# Side-chain swaps in a nanobody against an ATP-cone domain

The site posed a problem of mixed chemistry: its strands and adjoining loops placed greasy isoleucine and valine side chains beside charged residues and exposed backbone. A binder had to cover the former without stranding polar groups away from water. The target was an ATP-cone domain-containing protein from Clostridiaceae, possibly a single domain of it.

Target sequence: MEMAKVIVIKDNQVIEAFNKMTLLGSIKEAFESTGRSYSKELLDMLTNETINKLNLIGTELYTEDIYHATTDALDENGYDEEALTYKEQHQKDR

Starting nanobody: QVQLQESGGGLVQAGGSLRLSCAASGSVDSDDIMGWYRQAPGKQREFVAISWDGSTYYAGSVKGRFTISRDNAKNTVYLQMNSLEPEDTAVYYCNVLIQKEHYWGQGTQVTVSA

Computed backbone of the complex, before any changes:
Amino acid sequence: MEMAKVIVIKDNQVIEAFNKMTLLGSIKEAFESTGRSYSKELLDMLTNETINKLNLIGTELYTEDIYHATTDALDENGYDEEALTYKEQHQKDR
Amino acid sequence: QVQLQESGGGLVQAGGSLRLSCAASGSVDSDDIMGWYRQAPGKQREFVAISWDGSTYYAGSVKGRFTISRDNAKNTVYLQMNSLEPEDTAVYYCNVLIQKEHYWGQGTQVTVSA
């Protein structure tokens, strides 16, 4: 599924288009916060795995869907500390 | 930095049609989202339709009756509203999303009489 056609429903009922680079940036921020080394290839891989999970949900995503999928991708690849950090960073965005 | 001007609102009987226009006065790329929201008296603003990069998405309540279209050369988005119902009565707002910032127009009143 082409993620450029996916929308994200925000808290204030405003609709936005899914942005892969915004997702990548949020994953990068989690690594920077924990201090773990990362490569562009690692960030790309985690981003793509998250997108694969989102594709199973559909083309109309809530912000929470993105948070859960990102956390799952981090956990499944052994980045538990980054997953926890990511969750903490985005619980405040509710 | 982006200013939006809506036009085309008015009074129409149920079953009728109106076409709204919104011209943007700044730089808008084809992958920036342009769209329409509406607010009826005493209600929260609600989504109507958006257009971006050749894609469209509609609220369920207007799908099949409303058509969003876009002229990227004129930085203008349109909303063709057919089969209007009294429940469509609202102020209609144009919206553009550029680099995570939403820009809103002043709104145009649409009134559908029974």

All structures, and all verdicts on whether a swap strengthened, weakened or preserved binding, were computed rather than measured. Numbering ran sequentially along each chain, not by an antibody scheme.

Initially, binder Tyr37, Phe47, Ile50 and His102 gathered around target Val14 and Ile15. Binder Leu97 met target Glu16, while binder Ile33, Trp52 and Tyr57 together covered target Lys5, Ile7, Ala17 and Glu60. Each variant was made from, and compared with, the best design so far, called the incumbent.

## p.Ile50Ala/p.Tyr57Arg/p.Leu97Met

The swaps p.Ile50Ala/p.Tyr57Arg/p.Leu97Met left the predicted hold on the target looser than that of the starting design, which was retained. The original side chains had rested against target Ile15, Ile7, Glu60 and Glu16, but the variant could not be placed reliably. Lost hydrophobic coverage was plausible, though no single swap could be blamed.

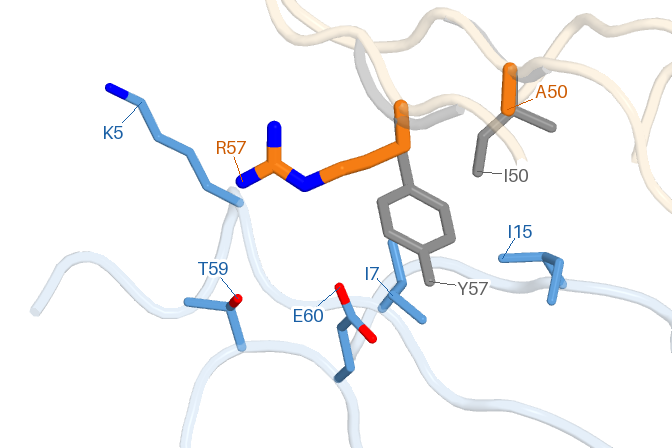
Swaps p.Tyr57Arg/p.Ile50Ala are overlaid on the earlier pose near target Ile7, Ile15 and Glu60, with old side chains gray, new ones orange and target residues blue. Throughout, dashed lines are the polar contacts of just the one model drawn; the discussion ignores those that don't recur across predictions.

## p.Tyr57Phe

The p.Tyr57Phe mutant was expected to bind far more avidly than the incumbent, and replaced it. Without its hydroxyl, this CDR2 ring kept target Ile7 and Glu60 and also reached Lys5 and Thr59, while binder Ser55 gained contact with target Lys5. The less polar ring probably settled more easily against the hydrocarbon portions of these residues.

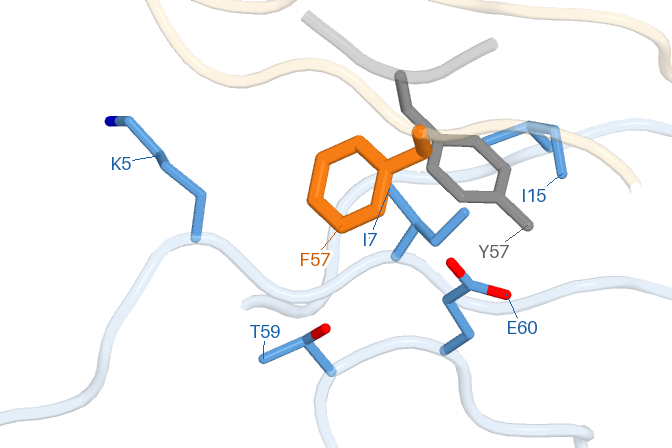
Swap p.Tyr57Phe is shown with target Lys5, Ile7, Thr59 and Glu60.

## p.Asp29Asn/p.Asp53Gly/p.Ser55Gln

With p.Asp29Asn/p.Asp53Gly/p.Ser55Gln applied, predicted binding was enhanced, and all three swaps were carried forward. In CDR2, Gln55 kept serine's contact with target Lys5, added a hydrogen bond to its backbone and reached target Ala4. Binder Gly53 gave up a salt bridge to that lysine, and CDR1 position 29 remained without lasting contact. The backbone bond may have outweighed the lost ion pair, but the contributions were not separated.

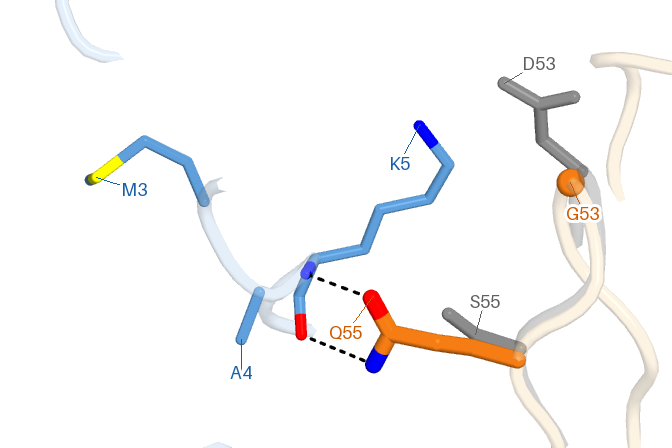
Swaps p.Ser55Gln/p.Asp53Gly are shown beside target Met3, Ala4 and Lys5.

## p.Phe57Leu

In this binder, p.Phe57Leu sharply reduced computed binding and was discarded. Phenylalanine had spanned target Lys5, Ile7, Thr59 and Glu60, whereas leucine met only target Ile9. Other contacts shifted, and binder Gln44 lost its hydrogen bond to the backbone of target Asp11. Hydrophobicity alone apparently could not replace a broad, flat ring.

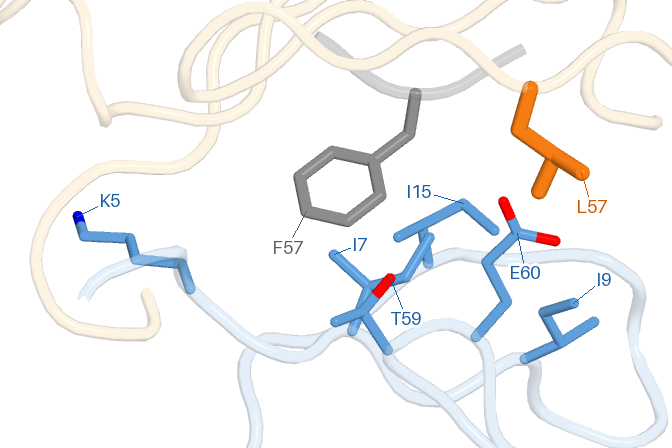
Swap p.Phe57Leu is shown with target Lys5, Ile7, Ile9, Thr59 and Glu60.

## p.Phe57Trp

The p.Phe57Trp swap left the modelled hold tighter, and this variant became the incumbent. Tryptophan preserved the contacts with target Lys5, Ile7, Thr59 and Glu60 and added hydrogen bonding to the threonine's backbone and side chain. The indole likely suited this patch because it combined a wide aromatic face with an NH donor.

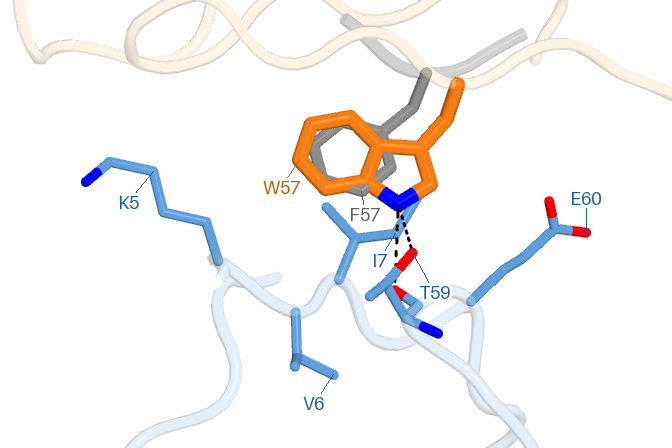
Swap p.Phe57Trp is shown with target Lys5, Ile7, Thr59 and Glu60.

## p.Asp31Asn

The p.Asp31Asn mutant was predicted to bind about as well as the incumbent, which stayed. The neutral amide in CDR1 only grazed target Lys5, where aspartate had formed a salt bridge. That bridge seemed to contribute little, as is common when water competes for both charges.

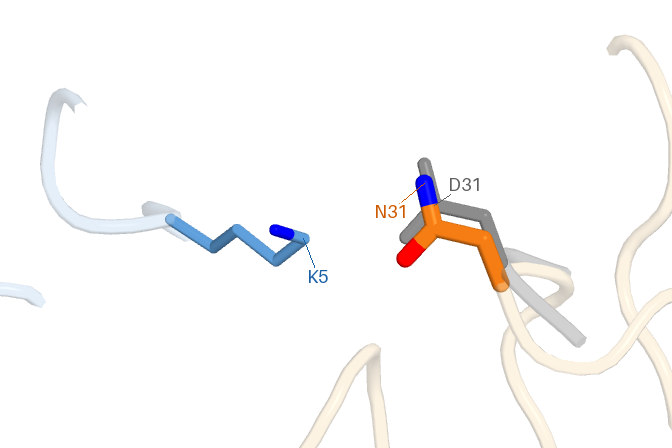
Swap p.Asp31Asn is shown beside target Lys5.

## p.Asn29Thr/p.Gln55Ser/p.Trp57Phe

With p.Asn29Thr/p.Gln55Ser/p.Trp57Phe applied, expected binding was reduced, and the variant was dropped. Binder Ser55 and Phe57 kept their packing partners but lacked the hydrogen bonds to target Lys5 and Thr59, while binder position 29 stayed unengaged. Those missing bonds offered a likely explanation, although framework contacts also changed.

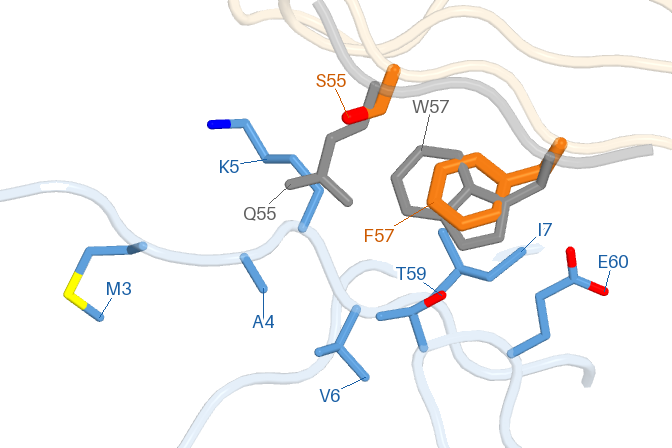
Swaps p.Trp57Phe/p.Gln55Ser are shown with target Lys5, Ile7, Thr59 and Glu60.

## p.Asp31Asn/p.Ile50Arg/p.Tyr58Phe

In this binder, p.Asp31Asn/p.Ile50Arg/p.Tyr58Phe greatly reduced predicted binding and was rejected. The nanobody adopted another pose, with CDR2 Arg50 forming a salt bridge to target Asp65 in place of isoleucine's contact with target Ile15. Binder Asn31 lost the bridge to target Lys5, and binder Phe58 lost a faint contact with target Glu60. Charge at a hydrophobic contact was the suspected cause, but arginine was not tested alone.

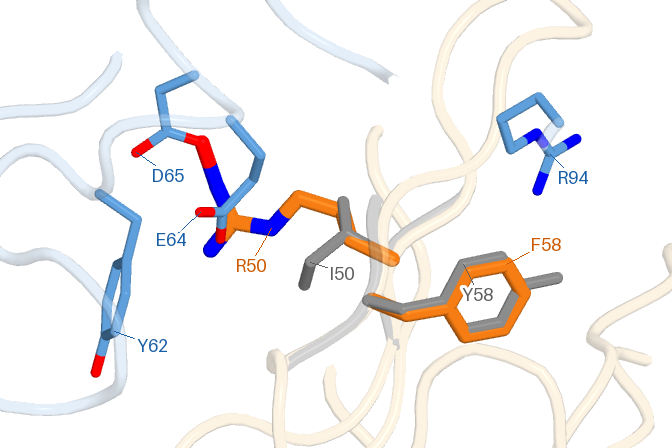
Swaps p.Ile50Arg/p.Tyr58Phe are shown near target Tyr62, Glu64, Asp65 and Arg94, with the old binder overlaid on the new pose.

## p.Gly53Asp/p.Gln55Asp/p.Trp57Phe

The swaps p.Gly53Asp/p.Gln55Asp/p.Trp57Phe left the computed hold looser and were not kept. Binder Asp53 regained its salt bridge to target Lys5, but binder Asp31 lost its own. Hydrogen bonds from binder positions 55 and 57 disappeared, as did contact between binder Ile50 and target Ile15. Extra negative charge near the lysine apparently failed to compensate.

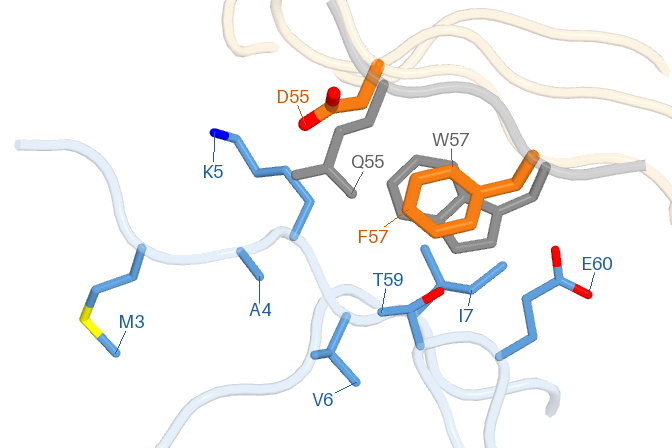
Swaps p.Trp57Phe/p.Gln55Asp are shown with target Lys5, Ile7, Thr59 and Glu60.

## p.Asp31Glu/p.Ile33Tyr/p.Tyr58Lys

The p.Asp31Glu/p.Ile33Tyr/p.Tyr58Lys mutant was expected to bind far less avidly than the incumbent and was set aside. In CDR1, Tyr33 lay against target Ile15 instead of Ala17. Binder Glu31 did not maintain the bridge to target Lys5, nor binder Lys58 the glancing contact with target Glu60. Bulk at binder position 33 may have mattered, though this variant alone could not establish that.

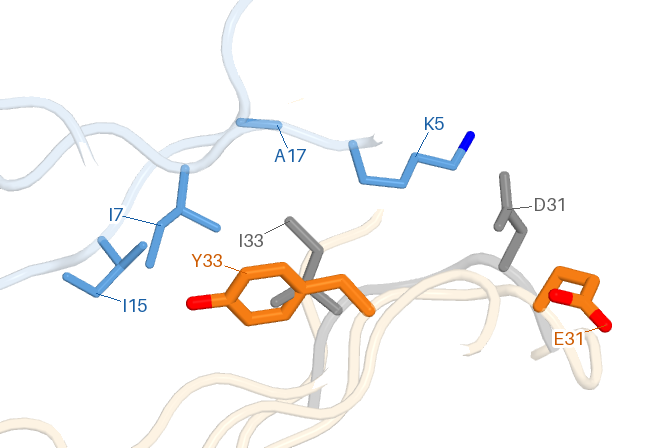
Swaps p.Ile33Tyr/p.Asp31Glu are shown with target Lys5, Ile15 and Ala17.

## p.Trp52Leu

With p.Trp52Leu applied, modelled binding was much reduced, so tryptophan stayed. This CDR2 indole had stretched across target Lys5, Val6, Ile7 and Ala17, whereas leucine reached only the lysine. Binder Asp31 and Gln44 also lost their polar links, suggesting that the large ring helped seat the wider interface.

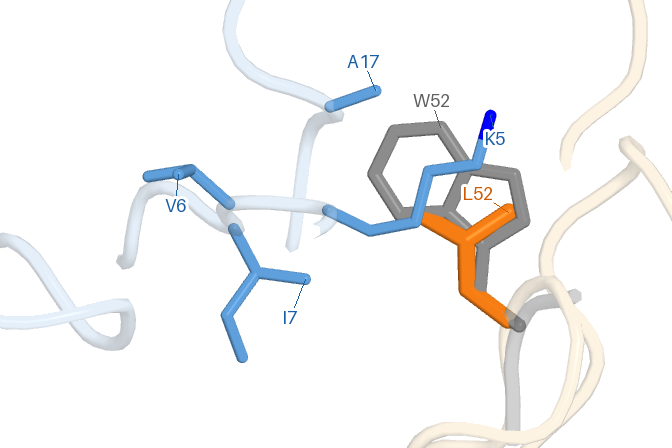
Swap p.Trp52Leu is shown with target Lys5, Val6, Ile7 and Ala17.

## p.Ile33Phe

In this binder, p.Ile33Phe strongly reduced predicted binding and was discarded. The ring extended isoleucine's contact with target Ala17 to Ile7, Ile15 and Glu16. However, binder Trp57 lost target Glu60, and binder Leu97 and His102 lost their interactions with target Glu16. The added bulk probably gained local contact by displacing other parts of the interface.

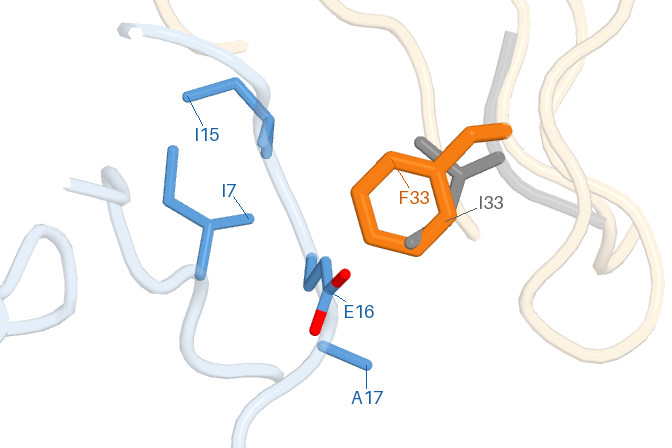
Swap p.Ile33Phe is shown with target Ile7, Ile15, Glu16 and Ala17.

## p.Asp31Asn/p.Ile33Ser/p.Tyr58Ile

The swaps p.Asp31Asn/p.Ile33Ser/p.Tyr58Ile left the expected hold far looser, and the incumbent stood. No dependable pose emerged to show what became of the contacts with target Lys5, Ala17 and, marginally, Glu60. Because p.Asp31Asn alone had changed little, suspicion fell on the other swaps, perhaps on serine's poor coverage of the alanine.

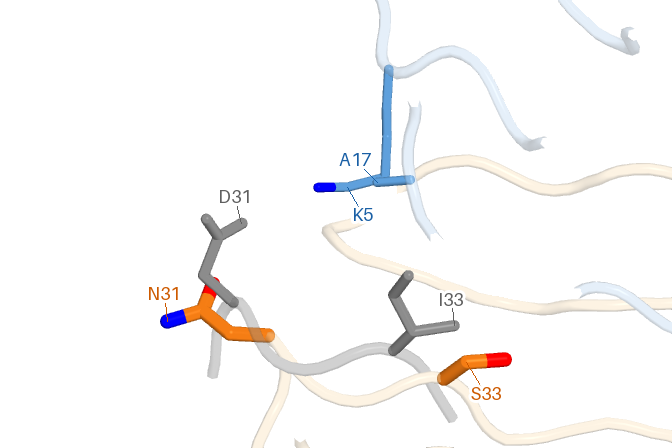
Swaps p.Asp31Asn/p.Ile33Ser are shown with target Lys5 and Ala17.

## p.Ile33Tyr

The p.Ile33Tyr mutant was predicted to bind far less avidly than the incumbent and was rejected. Tyrosine again traded target Ala17 for Ile15, and binder Asp31 lost its salt bridge. This swap was thus sufficient for a large loss without its earlier companions. Since phenylalanine had also fared badly, ring size or shape seemed a likelier cause than the hydroxyl.

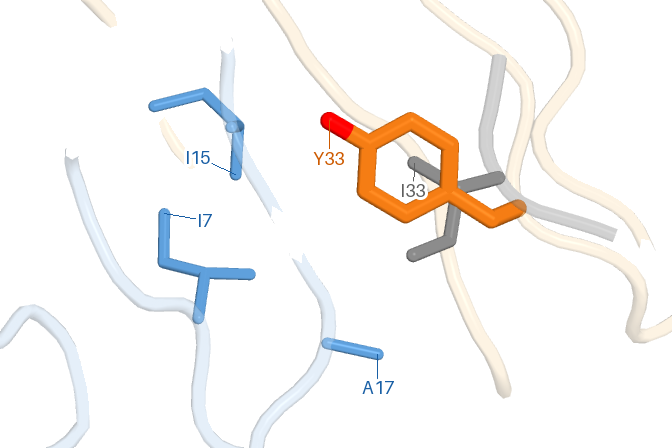
Swap p.Ile33Tyr is shown with target Ile7, Ile15 and Ala17.

## p.His102Asp

With p.His102Asp applied, computed binding fell steeply, so histidine was retained. This CDR3 residue had covered target Val14 and hydrogen-bonded to target Glu16 and the Ile15 backbone. Aspartate bonded to target Gln13 instead, and binder Tyr37 slipped toward that residue, losing target Ile15. Repulsion from target Glu16, together with loss of the ring, may have driven the shift.

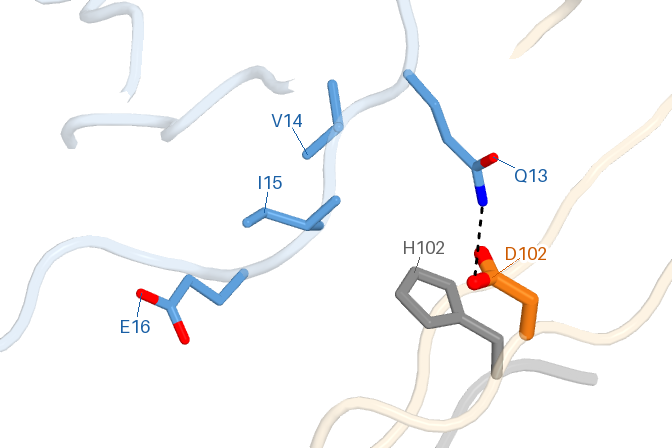
Swap p.His102Asp is shown with target Gln13, Val14, Ile15 and Glu16.

## p.Trp52Gln

In this binder, p.Trp52Gln greatly reduced modelled binding and was dropped. Like leucine, glutamine kept target Lys5 but lost Val6, Ile7 and Ala17. Binder Tyr37, Trp57 and Trp104 also shed contacts. The failure of both polar and nonpolar replacements pointed to a need for the indole's breadth.

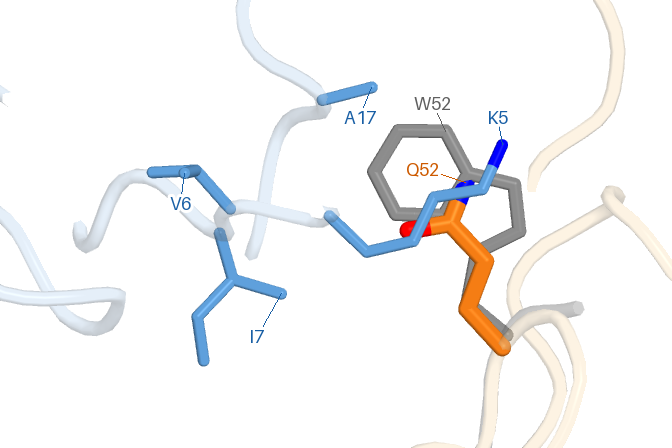
Swap p.Trp52Gln is shown with target Lys5, Val6, Ile7 and Ala17.

## p.Asp31Ser

The p.Asp31Ser swap left the predicted hold about as it was, and the incumbent remained. Serine made no lasting contact in place of the salt bridge to target Lys5, and binder Tyr37 lost its packing against target Ile15. As with asparagine, the bridge appeared dispensable.

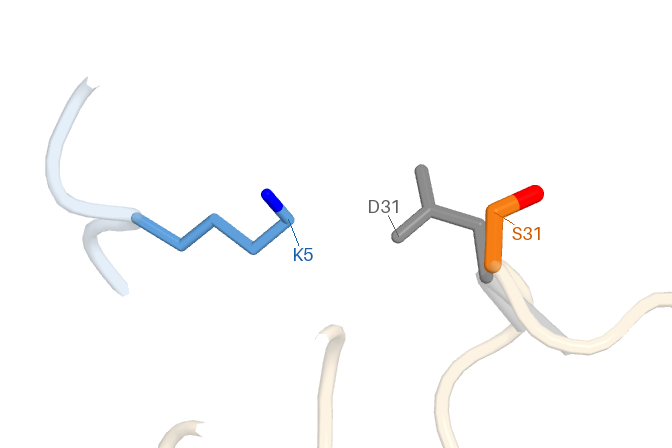
Swap p.Asp31Ser is shown beside target Lys5.

## p.Gly53Arg

The p.Gly53Arg mutant was expected to bind less avidly than the incumbent and was not adopted. Glycine had scarcely brushed target Lys5, whereas arginine pressed against it, bringing positive charges together. Binder Asp31 lost its bridge and binder Tyr37 its packing against target Ile15. Both losses had been tolerated with p.Asp31Ser, leaving repulsion or crowding the likelier cause.

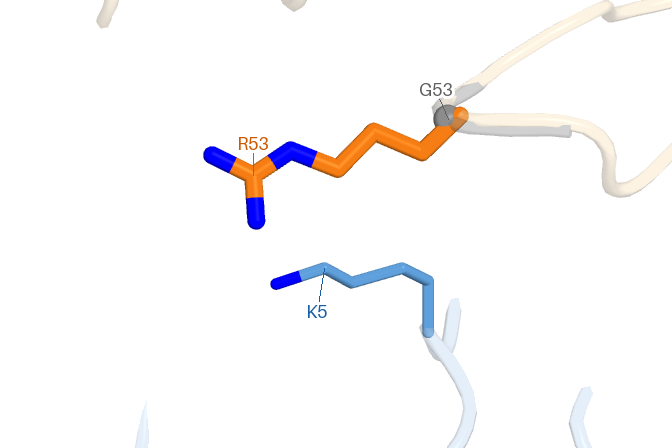
Swap p.Gly53Arg is shown beside target Lys5.

## The final design and what the predictions favored

The best design was p.Asp29Asn/p.Asp53Gly/p.Ser55Gln/p.Tyr57Trp. It was predicted to bind far better than the starting nanobody, with moderate confidence in the modelled interface.

Final sequence: QVQLQESGGGLVQAGGSLRLSCAASGSVNSDDIMGWYRQAPGKQREFVAISWGGQTWYAGSVKGRFTISRDNAKNTVYLQMNSLEPEDTAVYYCNVLIQKEHYWGQGTQVTVSA

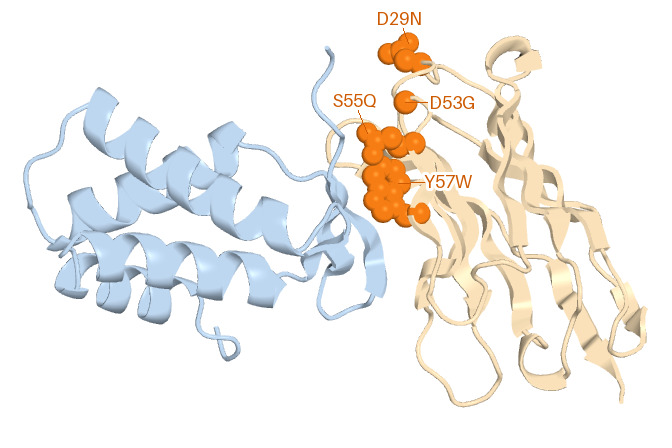
The final complex is shown with the target pale blue, the binder pale orange and side chains differing from the start as orange spheres.

The predictions favored broad aromatic side chains at binder positions 52 and 57, over target Lys5 and Ile7. Tryptophan did best at both, and at 57 it also hydrogen-bonded to target Thr59. They favored a medium-sized aliphatic side chain, binder Ile33, against target Ala17, and binder His102 for ring contact and hydrogen bonding along target Val14 to Glu16.

Support for the binder's hydrophobic Ile50, backbone-bonding Gln55 and glycine over aspartate at 53 came only from combined swaps. Its framework residues Tyr37, Gln44, Phe47 and Trp104 lined the target from Ile9 to Ile15 but were never varied, while Asp31 tolerated neutral replacements.

The binder changes to avoid were smaller, nonaromatic residues at 52 or 57, aromatic bulk at 33, aspartate at 102, and arginine at 53 and probably 50. Overall, the predictions favored well-fitted nonpolar surface and hydrogen bonds to the target backbone over additional salt bridges.